Researcher: How does a small protein grip a surface where positively charged arginines and lysines lie among tyrosine rings and a glutamate? That is the problem at this site on a LytTR family transcriptional regulator from Eubacteriales.

The target sequence is: MSGMKVRVETVDGLEEDEVVIRCRSADSDAVRKIRRFALEQSGEAPKIACWEQGRELYLPLGGILFFETEGEHVYAHTAGGAYRVRHRLYELEKILPPYFARASKSAILNLRQVYSVTRDLPSSRLVRFAGSHKEVYASRYYYRRLRMRLNERSR

The starting minibinder, of 64 residues, is: QKPIDLSEEEMMKLLKEEAEFDESEAELLAEGMSSGSSEEVAEKVDISYKEFLEIREYLMEEAQ

In silico complex, binder last:
């Protein structure tokens, strides 16, 4: 009839803090809640494999501003760079966290990174991101759908 | 499944103007919407099947 034991252990030399759940069942409600909370609080966001100059890199999804199809390839854009991914956009739609949303036939953007959307001209729907001059165009159809989610983000 | 009460030409116009699909993409989507839903059509235009169904629902509402 033991409850869950909780301990905190200081480990020298770690590059990042870790949360490890040692449990008899990963499906229990308690474990799922703890895991969800830890994921929400951690800097250990889900990562995606990318490629640059033949090197494989693992980028945190939270740092990606948008994915864009550019010719035959899809690129993950950060504030500082663009990295090829092997996924097509429709595959990314299936696996990305819900804070990513389609902005057009050729782009998926990170709603958490959106700084502004400009409507100075009747047809202009230009999306800008915090800390970057990179921009993404949203079509009218997709903008209507993601606009409500952008408003909910600020609540 | 209810048919969409728009011609393929009308569907293509909405798809090109509102969602900015190109001519060939809009043609594939409109044809897929008219003859029944298909995951193959969705993949050809690089959208998920869930997104295909969302677009289909949009077109059904525009027909009303």
């Amino acid at each position: 009839m033991s409850g869950m034991k909780v301990r905190v252990e200081t480990v020298d030399g770690l590059e990042e803090d870790e949360v490890v759940i040692r449990c008899r069942s990963a499906d229990s409600d308690a474990v799922r809640k703890i895991r969800r909370f830890a994921l929400e609080q951690s800097g250990e966001a889900p990562k995606i494999a990318c490629w640059e100059q033949g090197r494989e890199l693992y980028l945190p999804l939270g740092g990606i501003l948008f994915f864009e199809t550019e010719g035959e390839h899809v690129y993950a854009h950060t504030a500082g760079g663009a990295y090829r991914v092997r996924h097509r956009l429709y595959e990314l739609e299936k696996i990305l966290p819900p804070y990513f949303a389609r902005a057009s036939k050729s782009a998926i953007l990170n709603l958490r990174q959106v700084y502004s959307v400009t409507r100075d001209l009747p047809s202009s729907r230009l999306v800008r991101f915090a800390g970057s001059h990179k921009e993404v165009y949203a079509s009218r159809y997709y903008y209507r759908r993601l606009r409500m989610r952008l408003n909910e983000r600020s609540r | 499944q209810k048919p969409i009460d728009l011609s393929e030409e009308e569907m293509m116009k909405l798809l090109k103007e509102e969602a900015e699909f190109d001519e060939s993409e809009a043609e594939l989507l409109a044809e897929g919407m008219s003859s029944g839903s298909s995951e193959e059509v969705a993949e050809k235009v690089d959208i998920s099947y869930k997104e295909f169904l969302e677009i289909r629902e949009y077109l059904m509402e525009e027909a009303q």

Modeller: It has to satisfy charged groups that give up water on binding, while also fitting against the rings. All structures and binding effects here come from computation, not measurement. Each trial is compared with the reference, the best design so far.

Researcher: What do the binder substitutions F21I and E25R do?

Modeller: Predicted affinity decreases sharply. In the reference, the binder's loop residue Phe21 lies against target Lys105, while Glu25 in helix 2 forms a salt bridge to it. The variant has no reliable pose. Arginine may repel that lysine, but losing the ring could also matter.

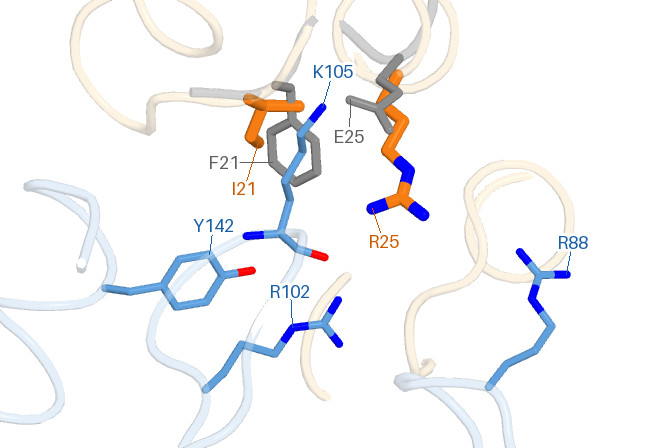
F21I and E25R near target Lys105 and Tyr142, with old side chains gray, new ones orange and target residues blue. Dashes in these pictures mark polar contacts in a single prediction; the text goes by what most predictions agree on, which may be fewer bonds.

Researcher: And A19H with I47Q?

Modeller: That design is predicted to bind far worse, and its placement is uncertain. Binder Ala19 in helix 1 rests on target Tyr141, and loop residue Ile47 grazes target Tyr90, Glu93, Arg102 and Tyr142. More polar side chains may suit one or both spots poorly.

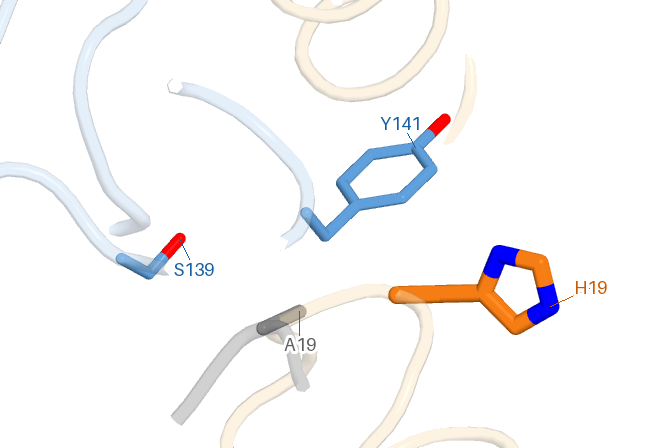
A19H beside target Ser139 and Tyr141.

Researcher: What about E51T, E54D and Y58F, all in helix 4?

Modeller: Predicted affinity decreases greatly. Binder Thr51 loses glutamate's salt bridge to target Arg145 and hydrogen bond to Tyr142, but gains a hydrogen bond to Glu93. Asp54 still pairs with target Arg145, and Phe58 still meets target Tyr141. Elsewhere, binder Glu43 loses a backbone hydrogen bond to target Arg88. These changes do not clearly explain so large a drop.

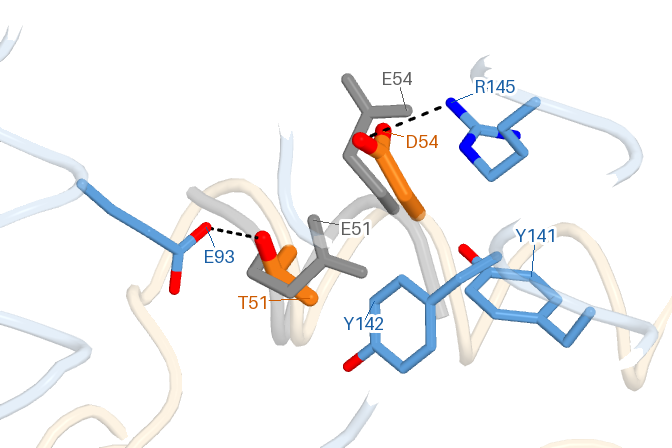
E51T and E54D with target Glu93, Tyr142 and Arg145.

Researcher: How do E20M, E25K and E43I fare?

Modeller: They are predicted to bind much worse, with no dependable pose. The binder's Glu20 normally touches target Ser139, its Glu25 pairs with target Lys105, and its Glu43, in helix 3, lies against target Tyr90. Removing three acids and adding a lysine probably weakens attraction to this basic site.

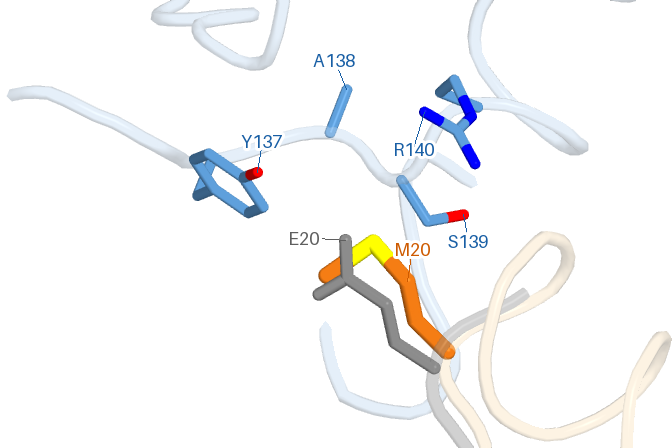
E20M near target Ser139 and Arg140.

Researcher: What happens with A19M and I47L?

Modeller: Predicted affinity increases, and this becomes the reference. Binder Met19 keeps the contact with target Tyr141, perhaps fitting its longer, flexible side chain better to the ring. Leu47, like isoleucine, only brushes the target. Binder Glu39 gains a salt bridge to target Lys94, while Asp22 loses one to target Lys105. Neither substitution can be credited alone.

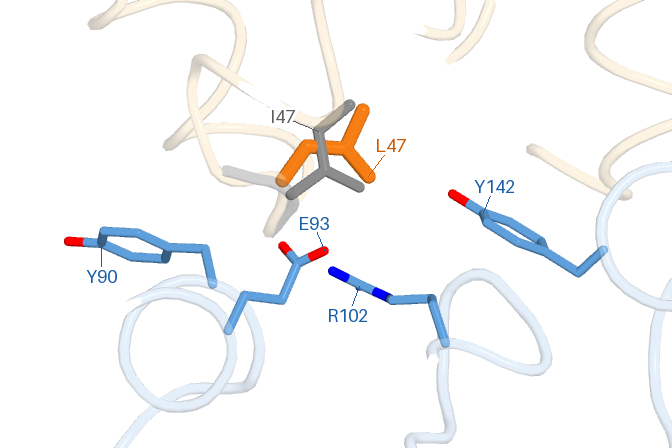
I47L among target Tyr90, Glu93, Arg102 and Tyr142.

Researcher: And E25A, E54G and I55V?

Modeller: There is a large decrease in predicted affinity, and no trustworthy pose. The substitutions remove the acids that pair with target Lys105 and Arg145, and shorten binder Ile55, which sits against target Tyr141. Glycine may also loosen helix 4.

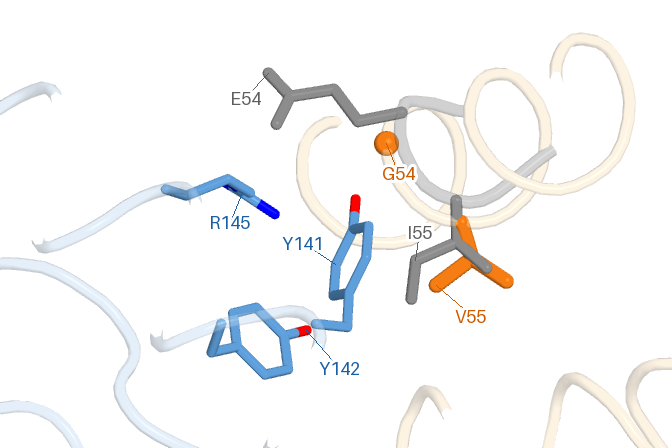
I55V and E54G near target Tyr141 and Arg145.

Researcher: What comes of D46H with I55E?

Modeller: The variant is predicted to bind far worse and cannot be placed reliably. Binder Asp46, in a loop, forms a salt bridge with target Arg88 and hydrogen bonds to the backbone of Leu89 and Tyr90. Histidine is unlikely to reproduce that arrangement. Meanwhile, I55E puts a charge where a nonpolar side chain met target Tyr141.

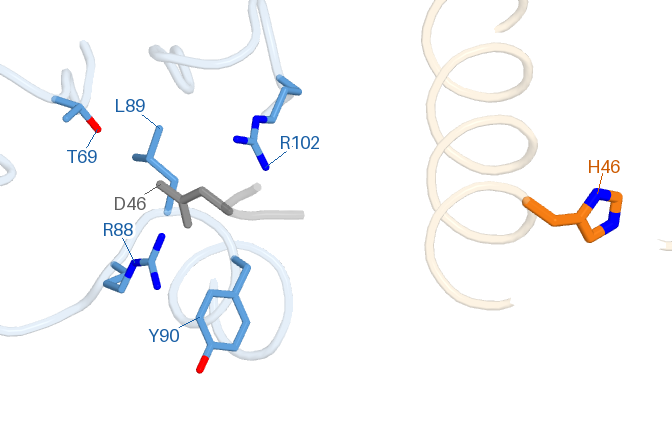
D46H with target Arg88, Leu89, Tyr90 and Arg102.

Researcher: How about F21Y, S34E and E51T?

Modeller: This design is predicted to bind better, so all three substitutions join the reference. Binder Tyr21 keeps a ring against target Lys105, and position 34 in helix 2 makes no lasting contact before or after. Thr51 replaces an acid close to target Glu93 with a hydrogen bond partner, plausibly easing repulsion, though the salt bridges from binder positions 51 and 39 disappear. E51T also belonged to the unfavorable helix 4 combination, so any benefit may depend on context.

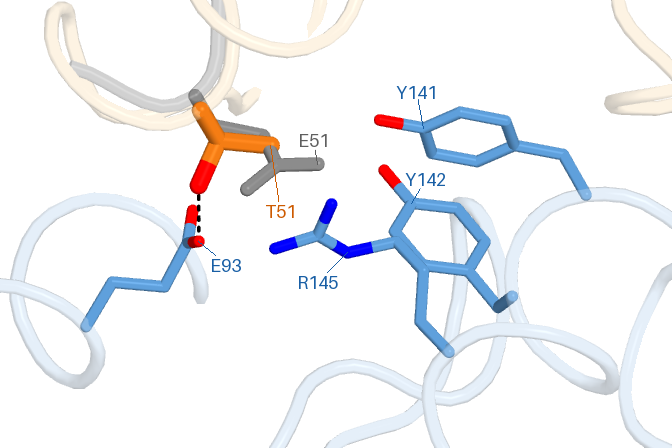
E51T beside target Glu93, Tyr142 and Arg145.

Researcher: What do S48A and L53M do?

Modeller: Predicted affinity decreases steeply, leaving the pose unresolved. The binder's loop residue Ser48 hydrogen bonds to target Glu93 through both backbone and side chain, and alanine lacks the hydroxyl. Binder Leu53 has no persistent target contact, making the serine the likelier cause, though this trial does not isolate it.

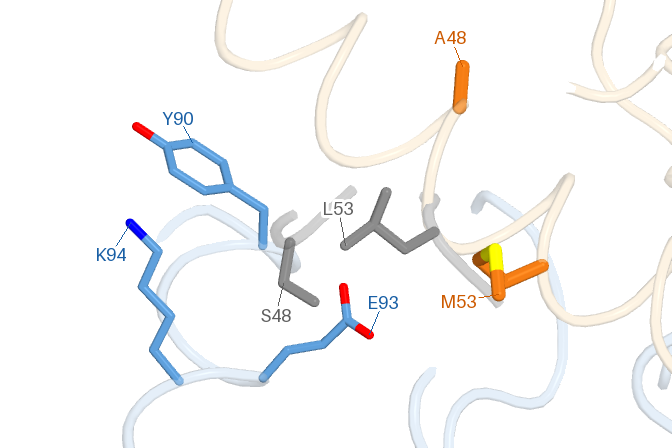
S48A and L53M with target Tyr90, Glu93 and Lys94.

Researcher: And M19A, L47I and T51E, which restore the starting residues there?

Modeller: That variant is predicted to bind worse. Binder positions 19 and 47 keep their partners. Glu51 regains its salt bridge to target Arg145 but again sits near the like charge of Glu93. Some contacts appear elsewhere, while binder Glu20 loses a backbone hydrogen bond to target Lys105. Met19, Leu47 and Thr51 therefore seem useful as a group.

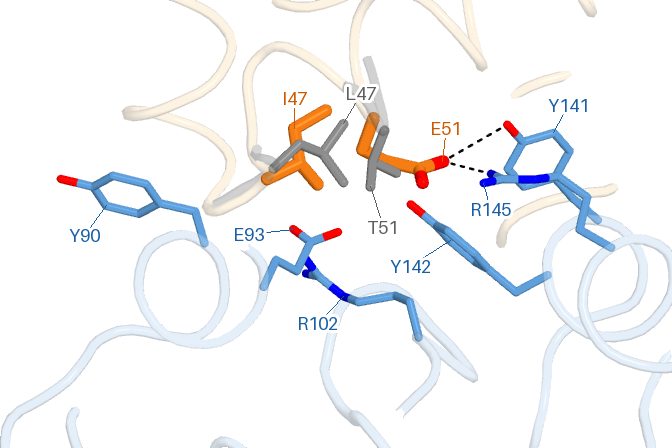
T51E and L47I near target Glu93, Tyr142 and Arg145.

Researcher: What about M19R, Y21E and S48E?

Modeller: Predicted affinity decreases greatly, and no convincing pose emerges. Charges replace the binder side chains resting on target Tyr141 and Lys105, and Glu48 would bring an acid up to target Glu93. Lost packing and repulsion could both contribute.

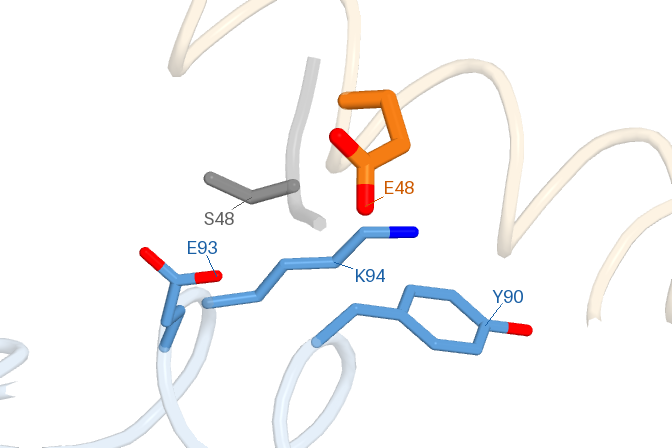
S48E beside target Tyr90, Glu93 and Lys94.

Researcher: How does E18R with L47F turn out?

Modeller: It is predicted to bind much worse, with an uncertain pose. Binder Glu18 in helix 1 forms salt bridges to target Arg140 and Arg144, plus backbone hydrogen bonds to Ser139, Arg140 and Tyr141. Reversing its charge probably repels those arginines, and phenylalanine may be too bulky at binder position 47.

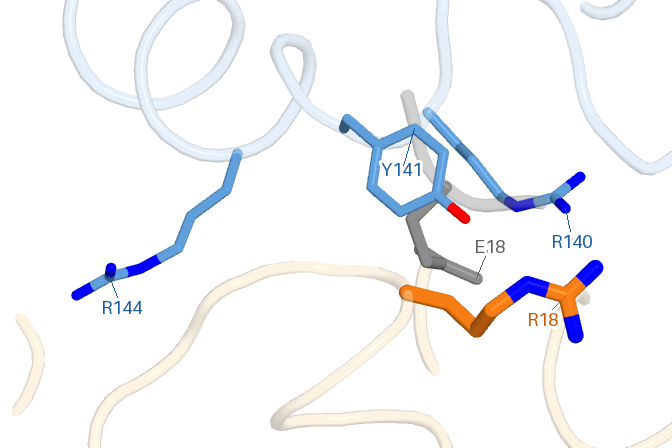
E18R with target Arg140, Tyr141 and Arg144.

Researcher: And E54D with Y58F on the present reference?

Modeller: Predicted affinity is about the same, so the reference stays. The shorter Asp54 loses the salt bridge to target Arg145 and only skims Tyr141, while binder Asp46 loses its bridge to target Arg88. Phe58 still lies against target Tyr141, suggesting that the binder's hydroxyl is dispensable. Why these substitutions alongside Thr51 fare so poorly on the starting design remains unclear.

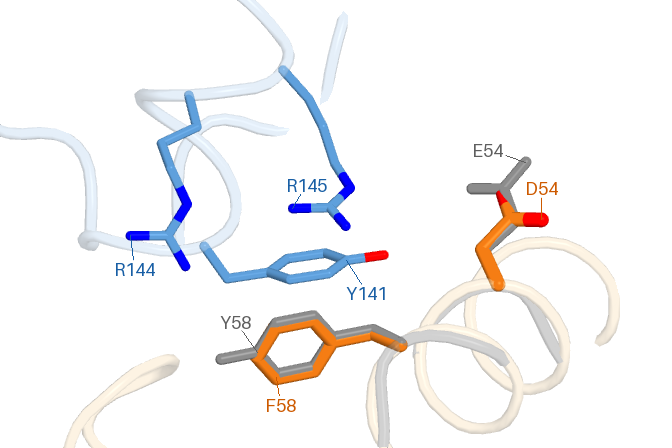
Y58F and E54D near target Tyr141, Arg144 and Arg145.

Researcher: What follows from K2E, E20D and E54D?

Modeller: There is essentially no change in predicted affinity, and none is kept. Binder position 2 has no stable target contact either way. Asp20 stops touching target Ser139 but retains the backbone hydrogen bond to Lys105. Asp54 again gives up target Arg145, so that bridge appears optional here.

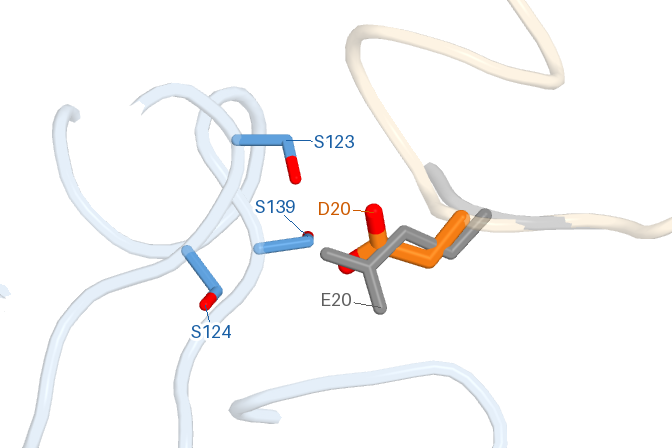
E20D with target Ser123, Ser124 and Ser139.

Researcher: And E20D paired with Y58F?

Modeller: Predicted affinity holds roughly steady, and the reference is unchanged. The binder keeps its backbone bond to target Lys105 and a ring against Tyr141, which may explain the tolerance.

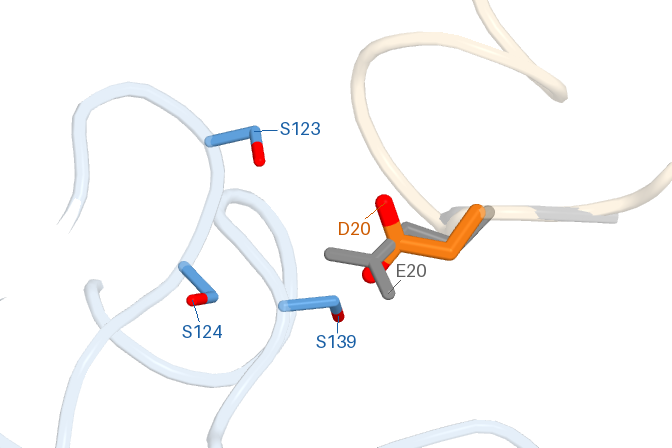
E20D near target Ser123, Ser124 and Ser139.

Researcher: What do I55Q and Y58K do?

Modeller: The design is predicted to bind far worse and has no reliable placement. Binder Ile55 and Tyr58, about a helical turn apart, both press against target Tyr141. Glutamine and lysine probably offer that ring a poorer nonpolar surface.

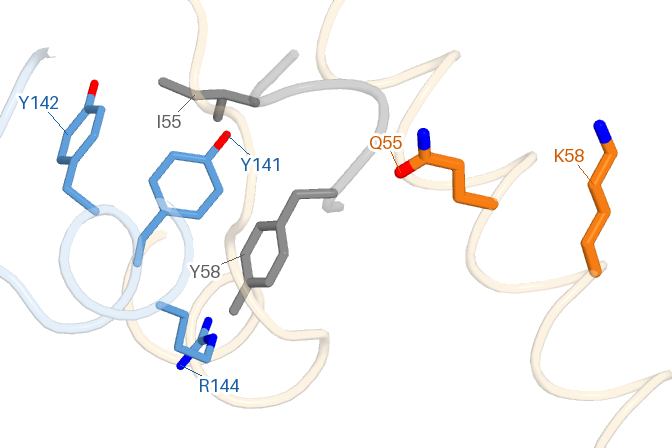
I55Q and Y58K beside target Tyr141, Tyr142 and Arg144.

Researcher: Which design is best overall?

Modeller: The one carrying A19M, F21Y, S34E, I47L and E51T. It is predicted to bind far better than the start, and its interface is modelled with confidence.

Its sequence is: QKPIDLSEEEMMKLLKEEMEYDESEAELLAEGMESGSSEEVAEKVDLSYKTFLEIREYLMEEAQ

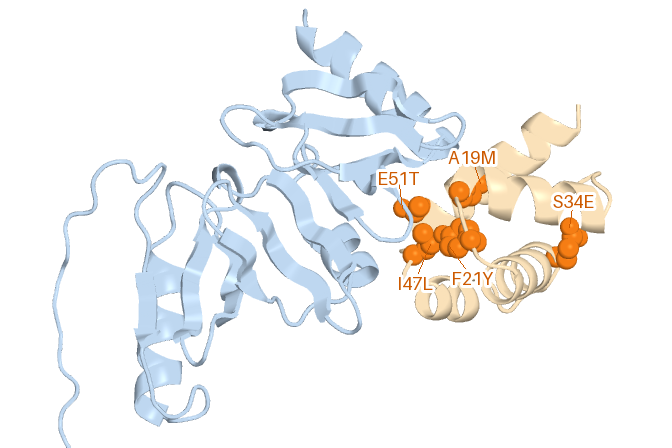
The final complex, with the target pale blue, the binder pale orange and side chains that differ from the start as orange spheres.

Researcher: So what does this target want from a binder?

Modeller: The predictions favor acids facing its basic residues: binder Glu18 at target Arg140 and Arg144, Glu25 at target Lys105, and Asp46 at target Arg88 and the adjoining backbone. Beside target Glu93, they favor small hydroxyl side chains, the binder's Ser48 and Thr51. Target Tyr141 is best met by nonpolar or aromatic groups from binder Met19, Ile55 and either Tyr58 or Phe58. A ring at binder position 21 and leucine at 47 complete the pattern.

Because the substitutions come in groups, these individual roles are inferences. Shorter acids at binder positions 20 and 54 appear tolerable in the best design. The predictions argue against reversing the binder's interface acids, replacing Asp46 or Ser48, and putting charged or strongly polar side chains in place of those covering target Tyr141.